User: The target is an archaeal DsrE family protein: MKVLFLIMAGRDLPGRLSAALAMAVNSLRASRYEDLKVIFFGPSEEYLGSLGGQDLENLRSLIDSGAVDSACVSVAEKLGVKEKLSALGLKLYPAGEALSKYVNSGYQVISF
The starting design is a 78-residue minibinder: SNISAEQFDRFFEELEREVEESGGDEGDMELIEEARALARQNRDPIGLVQAFNRAAEQRPNVKRVEDAFWRLFREEFS

Folding the sequences together gives this model.
């Protein structure tokens, strides 16, 4: 099964974001899925630059592994966080185009 | 498909306990029971996420259960 983690949880749902990041890292390490990709969309984009500790380590691991496709460029512009997200190593891209590419490629979307 | 019946029951029992101890109301317990029933259909970590999302999607005031669910989920199944 190929999965796409669409991670939207932000500052007001930090436990959901932490769980999504941890599950993505552990799933890659254990090869639980045929493929796993991550897209950040919406409130999460405001919060990623504020992460510390294990959440930040997990985020960095996902980015370095190539599992993170992108964060939504339009949301990043609206929130004024484009430079912050780029400094983390995130590609900025239209989320609708990224999402449709994975759905059309047979990925099951799991929202967080 | 790798959450045993024992792990599954333990998770939902602990979730109920934590939510009750934090002052959960009847709506909170109904959310947990619906999530539990849906999760029986696919007892793996993705199944739990999807079950919880479906159970919560049309309910108001889910934050108490959300906070407990994701903390316990991270501990047990992430």
């Amino acid at each position: 099964m190929k999965v796409l983690f669409l991670i939207m949880a932000g500052r007001d749902l930090p436990g959901r974001l932490s769980a999504a990041l941890a599950m993505a890292v552990n799933s890659l390490r254990a090869s639980r899925y045929e493929d796993l990709k991550v897209i950040f969309f919406g409130p999460s984009e405001e919060y990623l630059g504020s992460l510390g500790g294990q959440d930040l380590e997990n985020l960095r691991s996902l980015i370095d592994s190539g599992a993170v496709d992108s964060a939504c460029v339009s949301v990043a512009e609206k929130l004024g966080v484009k430079e912050k997200l780029s400094a983390l190593g995130l590609k900025l891209y239209p989320a609708g185009e990224a999402l449709s590419k994975y759905v059309n490629s047979g990925y099951q979307v799991i929202s967080f | 498909s790798n959450i045993s019946a024992e792990q599954f029951d333990r998770f939902f029992e602990e979730l109920e306990r934590e939510v009750e101890e934090s002052g959960g109301d009847e709506g909170d317990m109904e959310l947990i029971e619906e999530a539990r029933a849906l999760a029986r259909q696919n007892r793996d970590p993705i199944g739990l996420v999807q079950a919880f999302n479906r159970a919560a999607e049309q309910r108001p005031n889910v934050k108490r259960v959300e906070d407990a669910f994701w903390r316990l989920f991270r501990e047990e199944f992430s």
Where do they meet?

Reply: Binder helix 3 rests I46, V49 and Q50 against a strand carrying target I110 and F112. Helix 4 and the final residue, S78, follow the target's helical surface past R16, A19, A22 and M23. All structures and binding effects here are predictions; none come from measurements.

User: The starting design is our baseline. Claim: the R74→Y mutant is a better binder. Agree or disagree?

Reply: Disagree; predicted binding is about equal, so the baseline stays. On helix 4, tyrosine keeps arginine's packing against target S18 and A19 and also reaches A22, without evident benefit.

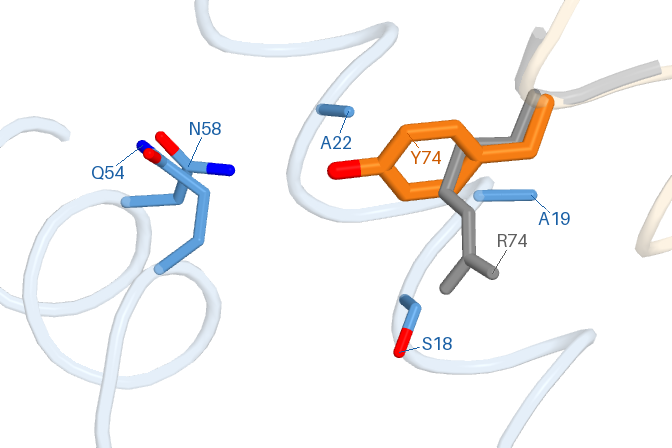
R74→Y near target S18, A19 and A22, with the old side chain gray, the new one orange and target residues blue. Throughout, dashed lines are the polar contacts of just the one model drawn; the description keeps to bonds found in a majority of the models.

User: Will P45→E with I46→F let the binder engage the target more strongly?

Reply: No, far less strongly, by prediction. P45 only grazes target M23, but I46 nestles among target F5, M23, Y33 and I110. The mutant has no reliable placement. A bulky ring or a charge might disturb this hydrophobic patch.

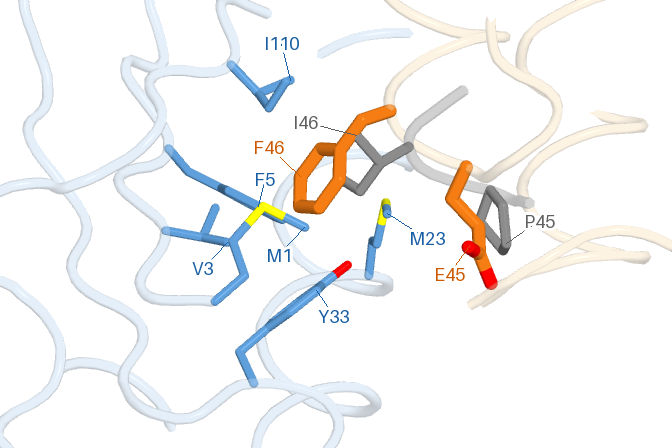
P45→E and I46→F near target F5, M23, Y33 and I110.

User: Is I46→F with N53→E likely to strengthen binding?

Reply: No, it probably weakens it greatly. N53, on helix 3, hydrogen-bonds to target R16 and the backbone of S111. With both it and I46 changed, the binder's position becomes uncertain, and either swap could be responsible.

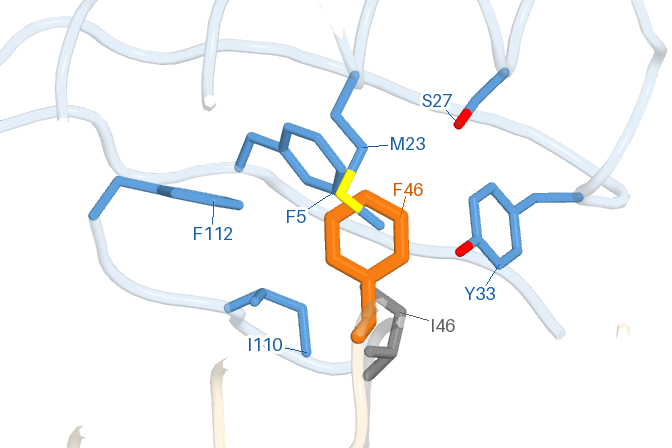
I46→F overlaid on the baseline pose, near target F5, M23, Y33 and I110.

User: Is N53→D alone expected to enhance or reduce affinity?

Reply: It is expected to reduce it sharply, leaving no dependable pose. Aspartate has asparagine's shape and a charge that could attract target R16, but cannot donate a hydrogen bond. That suggests the amide's bond to the target S111 backbone matters.

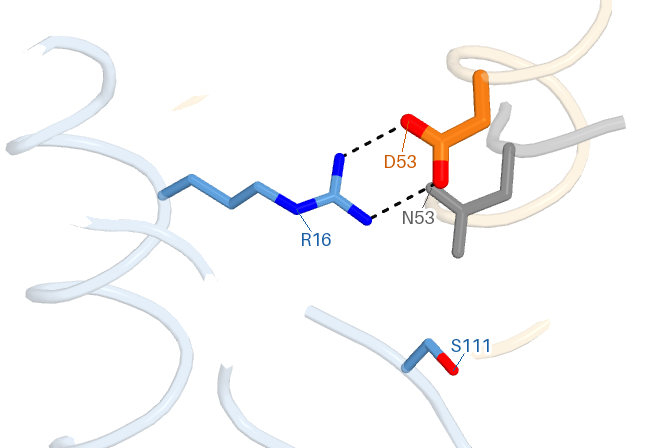
N53→D beside target R16 and S111.

User: Tell me if E66→D with S78→M compromises binding.

Reply: Yes, predicted binding is badly compromised. On helix 4, D66 keeps glutamate's packing on target L13 and salt bridge to R16. M78 adds target A19 to its contacts with A22 and M23, but loses serine's backbone hydrogen bonds to target N26 and R32. That loss is a plausible cause, though neither swap is isolated.

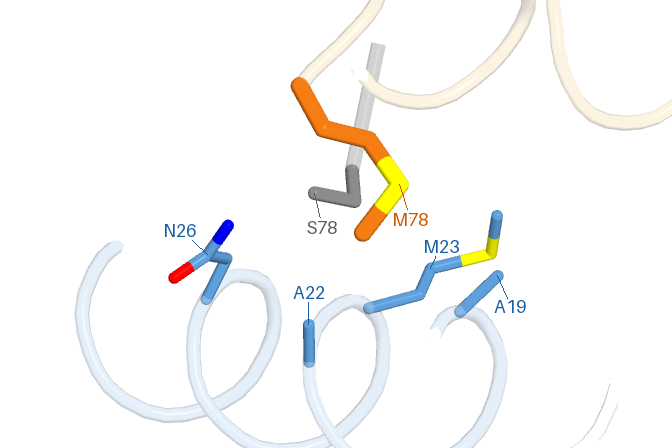
S78→M near target A19, A22, M23 and N26.

User: Claim: the mutant with A68→P and W70→F binds better than the baseline. Agree or disagree?

Reply: Disagree; it is modelled to bind far worse, with no clear docking position. W70 lies against target G15, R16 and F112, while A68 makes no lasting contact. Proline could disrupt helix 4, but its effect cannot be separated from the smaller ring's.

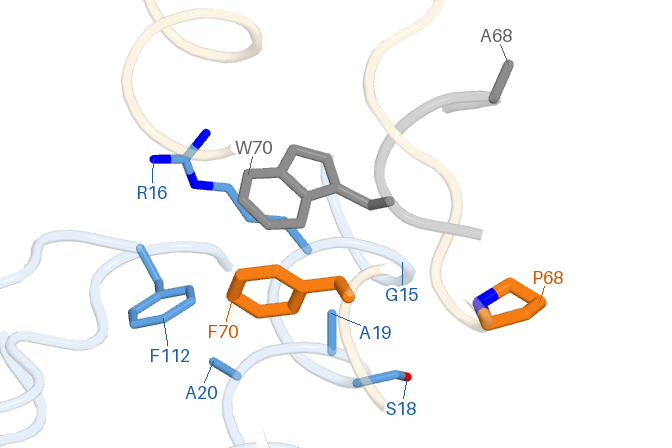
A68→P and W70→F overlaid on the baseline pose, with target G15, R16 and F112.

User: Will S78→A let the binder engage the target more strongly?

Reply: Yes, more strongly in the prediction, making this the new baseline. Alanine retains the packing on target A22 and M23 and the backbone bonds to N26 and R32, while binder R74 gains contact with target A22. A methyl group probably suits these nonpolar neighbours better than serine's polar side chain.

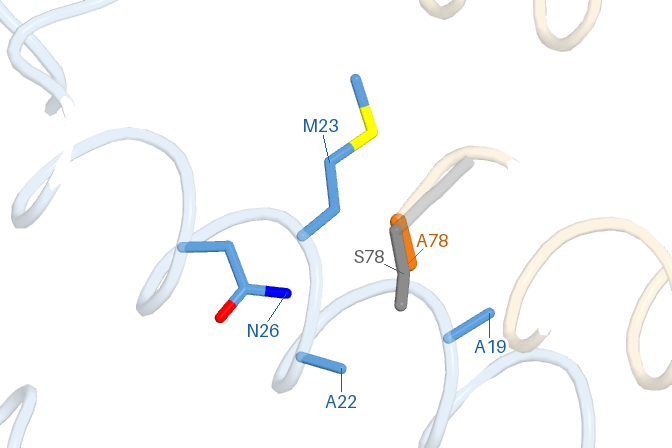
S78→A beside target A22, M23 and N26.

User: Is I46→W with A78→F likely to strengthen binding?

Reply: No, it probably weakens it severely. In the baseline, I46 touches target Y33 and I110, and A78 sits against target A22 and M23. Large rings could crowd either site, although the mutant's pose is too uncertain to tell.

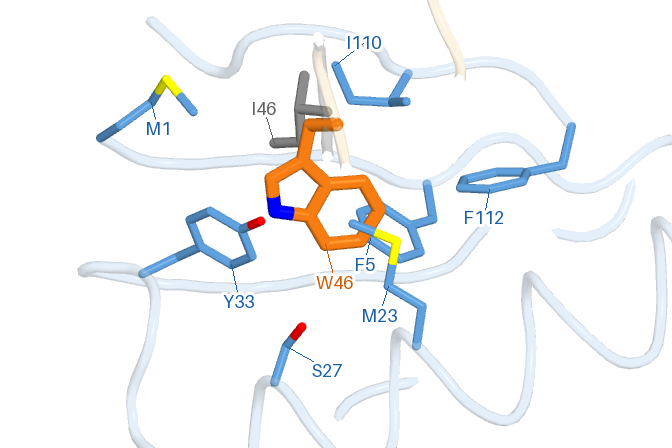
I46→W overlaid on the baseline pose, near target M23, Y33 and I110.

User: Is W70→Q with A78→S expected to enhance or reduce affinity?

Reply: It is expected to reduce it greatly, with no trustworthy pose. Serine merely restores the starting residue, so suspicion falls mainly on glutamine, which lacks the broad ring that W70 lays against target G15, R16, A19 and F112.

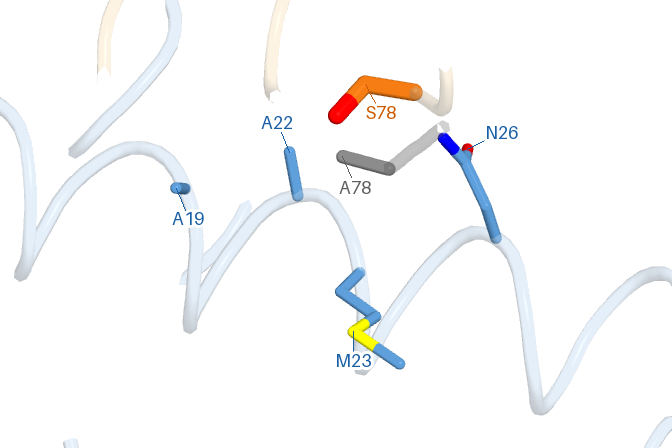
A78→S overlaid on the baseline pose, near target A22, M23 and N26.

User: Tell me if I46→L with V49→A compromises binding.

Reply: Yes, computed binding suffers heavily. L46 keeps target Y33 and I110 and adds F5 and M23, and binder P45 now leans on M23 too. However, V49 covers target I110 and F112, whereas alanine only brushes F112. Losing that hydrophobic cover may outweigh the gains, though leucine could also contribute.

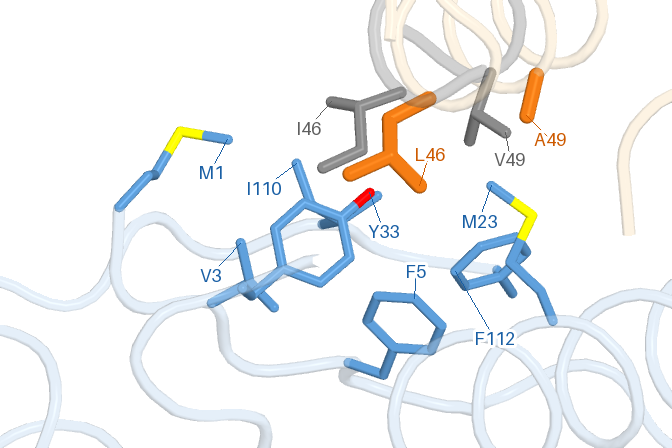
I46→L and V49→A near target F5, M23, Y33, I110 and F112.

User: Claim: the A78→R mutant binds better than the baseline. Agree or disagree?

Reply: Disagree; predicted binding is far worse, and no convincing arrangement emerges. A long, charged side chain probably fits poorly where alanine tucks against target A22 and M23.

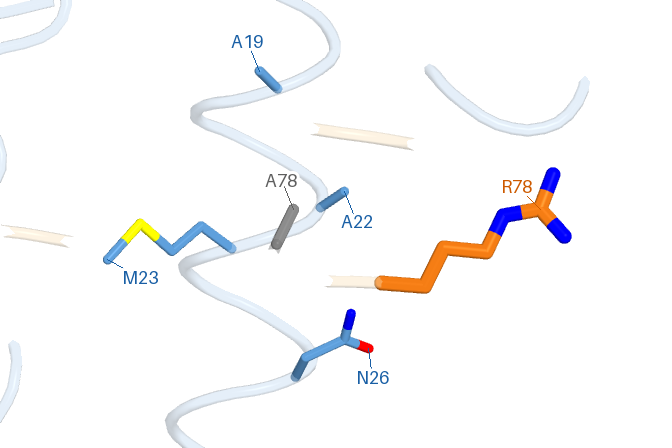
A78→R overlaid on the baseline pose, near target A22, M23 and N26.

User: Will Q7→E with R74→K let the binder engage the target more strongly?

Reply: Yes, more strongly as modelled, and both swaps join the baseline. Lysine keeps arginine's packing on target S18, A19 and A22 and adds a hydrogen bond to S18. Binder position 7, on helix 1, has no consistent target contact before or after. The new bond may explain the gain, but E7 could contribute indirectly.

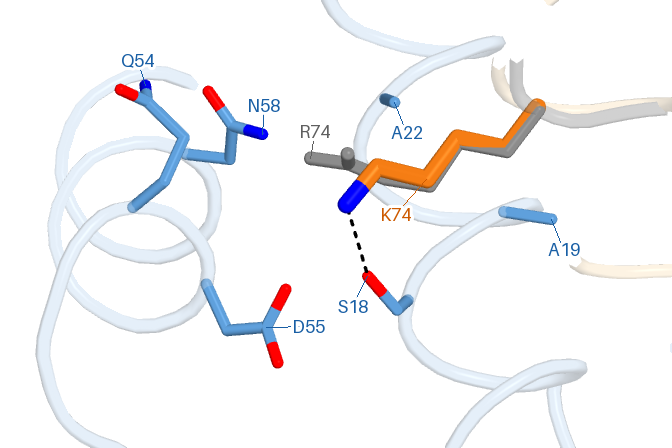
R74→K near target S18, A19 and A22.

User: Is N53→R likely to strengthen binding?

Reply: No, it probably weakens it drastically. Arginine touches target S111 but loses asparagine's hydrogen bonds and brings a positive charge close to target R16, presumably causing repulsion. Binder K63 also loses its hydrogen bond to the backbone of target D12.

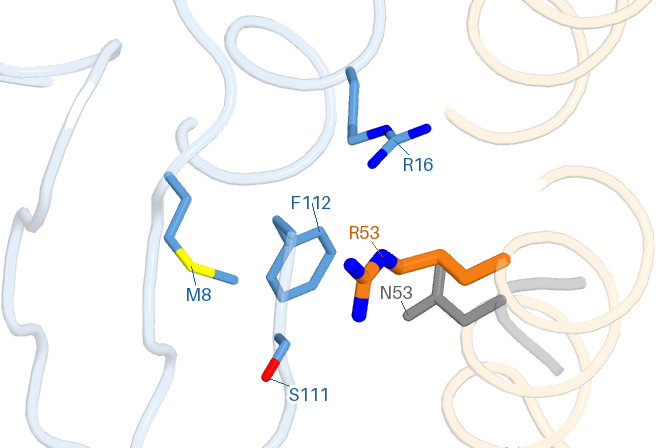
N53→R beside target R16, S111 and F112.

User: Is A78→M expected to enhance or reduce affinity?

Reply: It is expected to reduce it steeply, and the binder cannot be placed reliably. Methionine is nonpolar like alanine, so size is the likely problem beside target A22 and M23. This also supports suspecting M78 in its earlier pairing with E66→D.

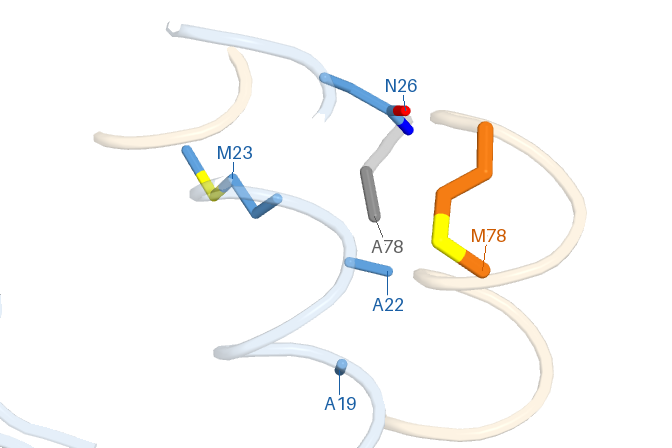
A78→M overlaid on the baseline pose, near target A22, M23 and N26.

User: Tell me if E66→D with W70→F compromises binding.

Reply: It doesn't; it strengthens predicted binding, and both swaps are kept. D66 preserves the contact with target L13 and the salt bridge to R16. F70 gives up target G15 but holds R16, A19 and F112, while binder Q50 regains contact with target I110. These contacts don't clearly explain the gain. Both swaps appear in earlier losing pairs, which suggests their partners there, M78 and P68, do the damage.

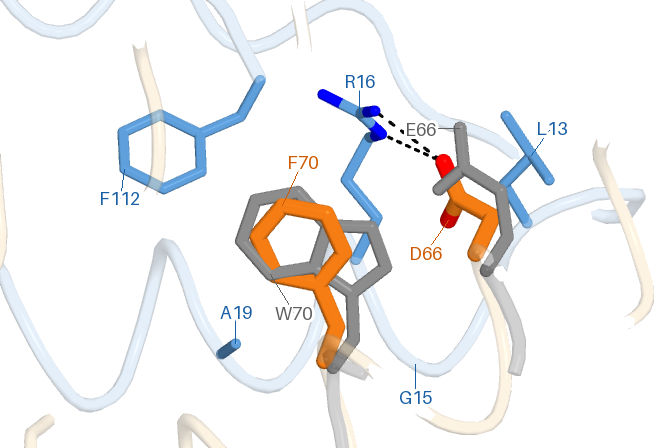
E66→D and W70→F near target L13, R16, A19 and F112.

User: Claim: the mutant with F73→R and F77→P binds better than the baseline. Agree or disagree?

Reply: Disagree; it is predicted to bind far worse, with its placement unresolved. F73 rests on target M23, while F77 only skims target R32. Arginine puts a charge at a hydrophobic contact, and proline may distort the end of helix 4; either could hurt.

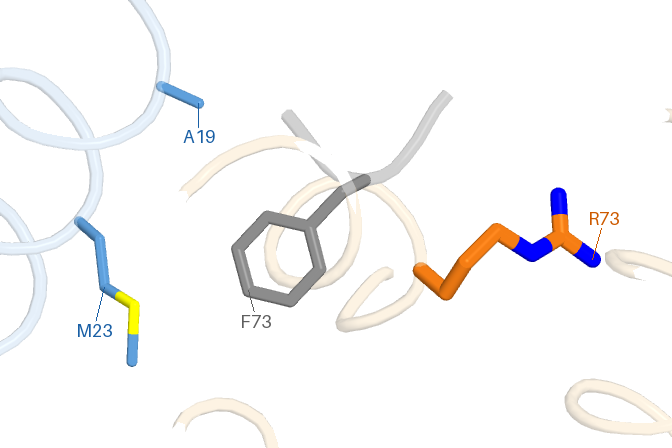
F73→R overlaid on the baseline pose, near target A19 and M23.

User: Which design is best overall?

Reply: The one carrying Q7→E, E66→D, W70→F, R74→K and S78→A. It has a confidently modelled interface and is predicted to bind far better than the start.

Its sequence is: SNISAEEFDRFFEELEREVEESGGDEGDMELIEEARALARQNRDPIGLVQAFNRAAEQRPNVKRVDDAFFRLFKEEFA

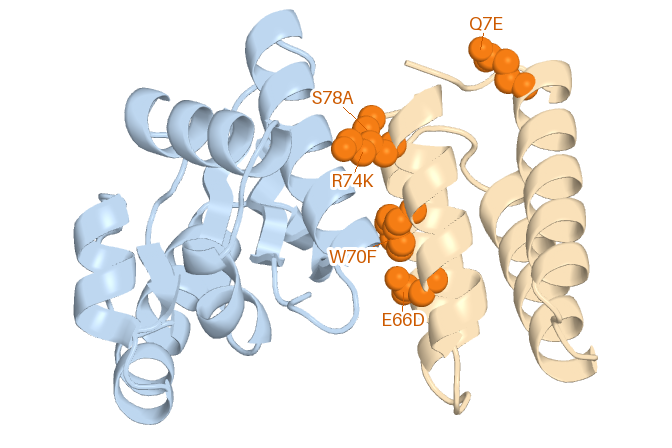
The whole final complex, with the target pale blue, the binder pale orange and side chains that differ from the start as orange spheres.

User: What does this target want from a binder?

Reply: On helix 3, the predictions favor branched hydrophobic side chains: I46 against target Y33 and I110, and V49 against target F112, with Q50 also touching I110. Position 53 favors asparagine, whose neutral amide can bond to both target R16 and the S111 backbone.

On helix 4, they favor an acid at 66 to pair with target R16 and an aromatic ring at 70, with aspartate and phenylalanine doing best together. The best design also keeps K63 bonded to the target D12 backbone and F73 on target M23, and uses K74, introduced alongside E7, to bond to target S18. Position 78 favors small, nonpolar alanine, whose backbone reaches target N26 and R32.

The predictions argue against charge at 53 and bulk at 78. Paired swaps add less certain warnings against aromatics at 46, shrinking 49, charge at 45 or 73, glutamine at 70 and proline in helix 4.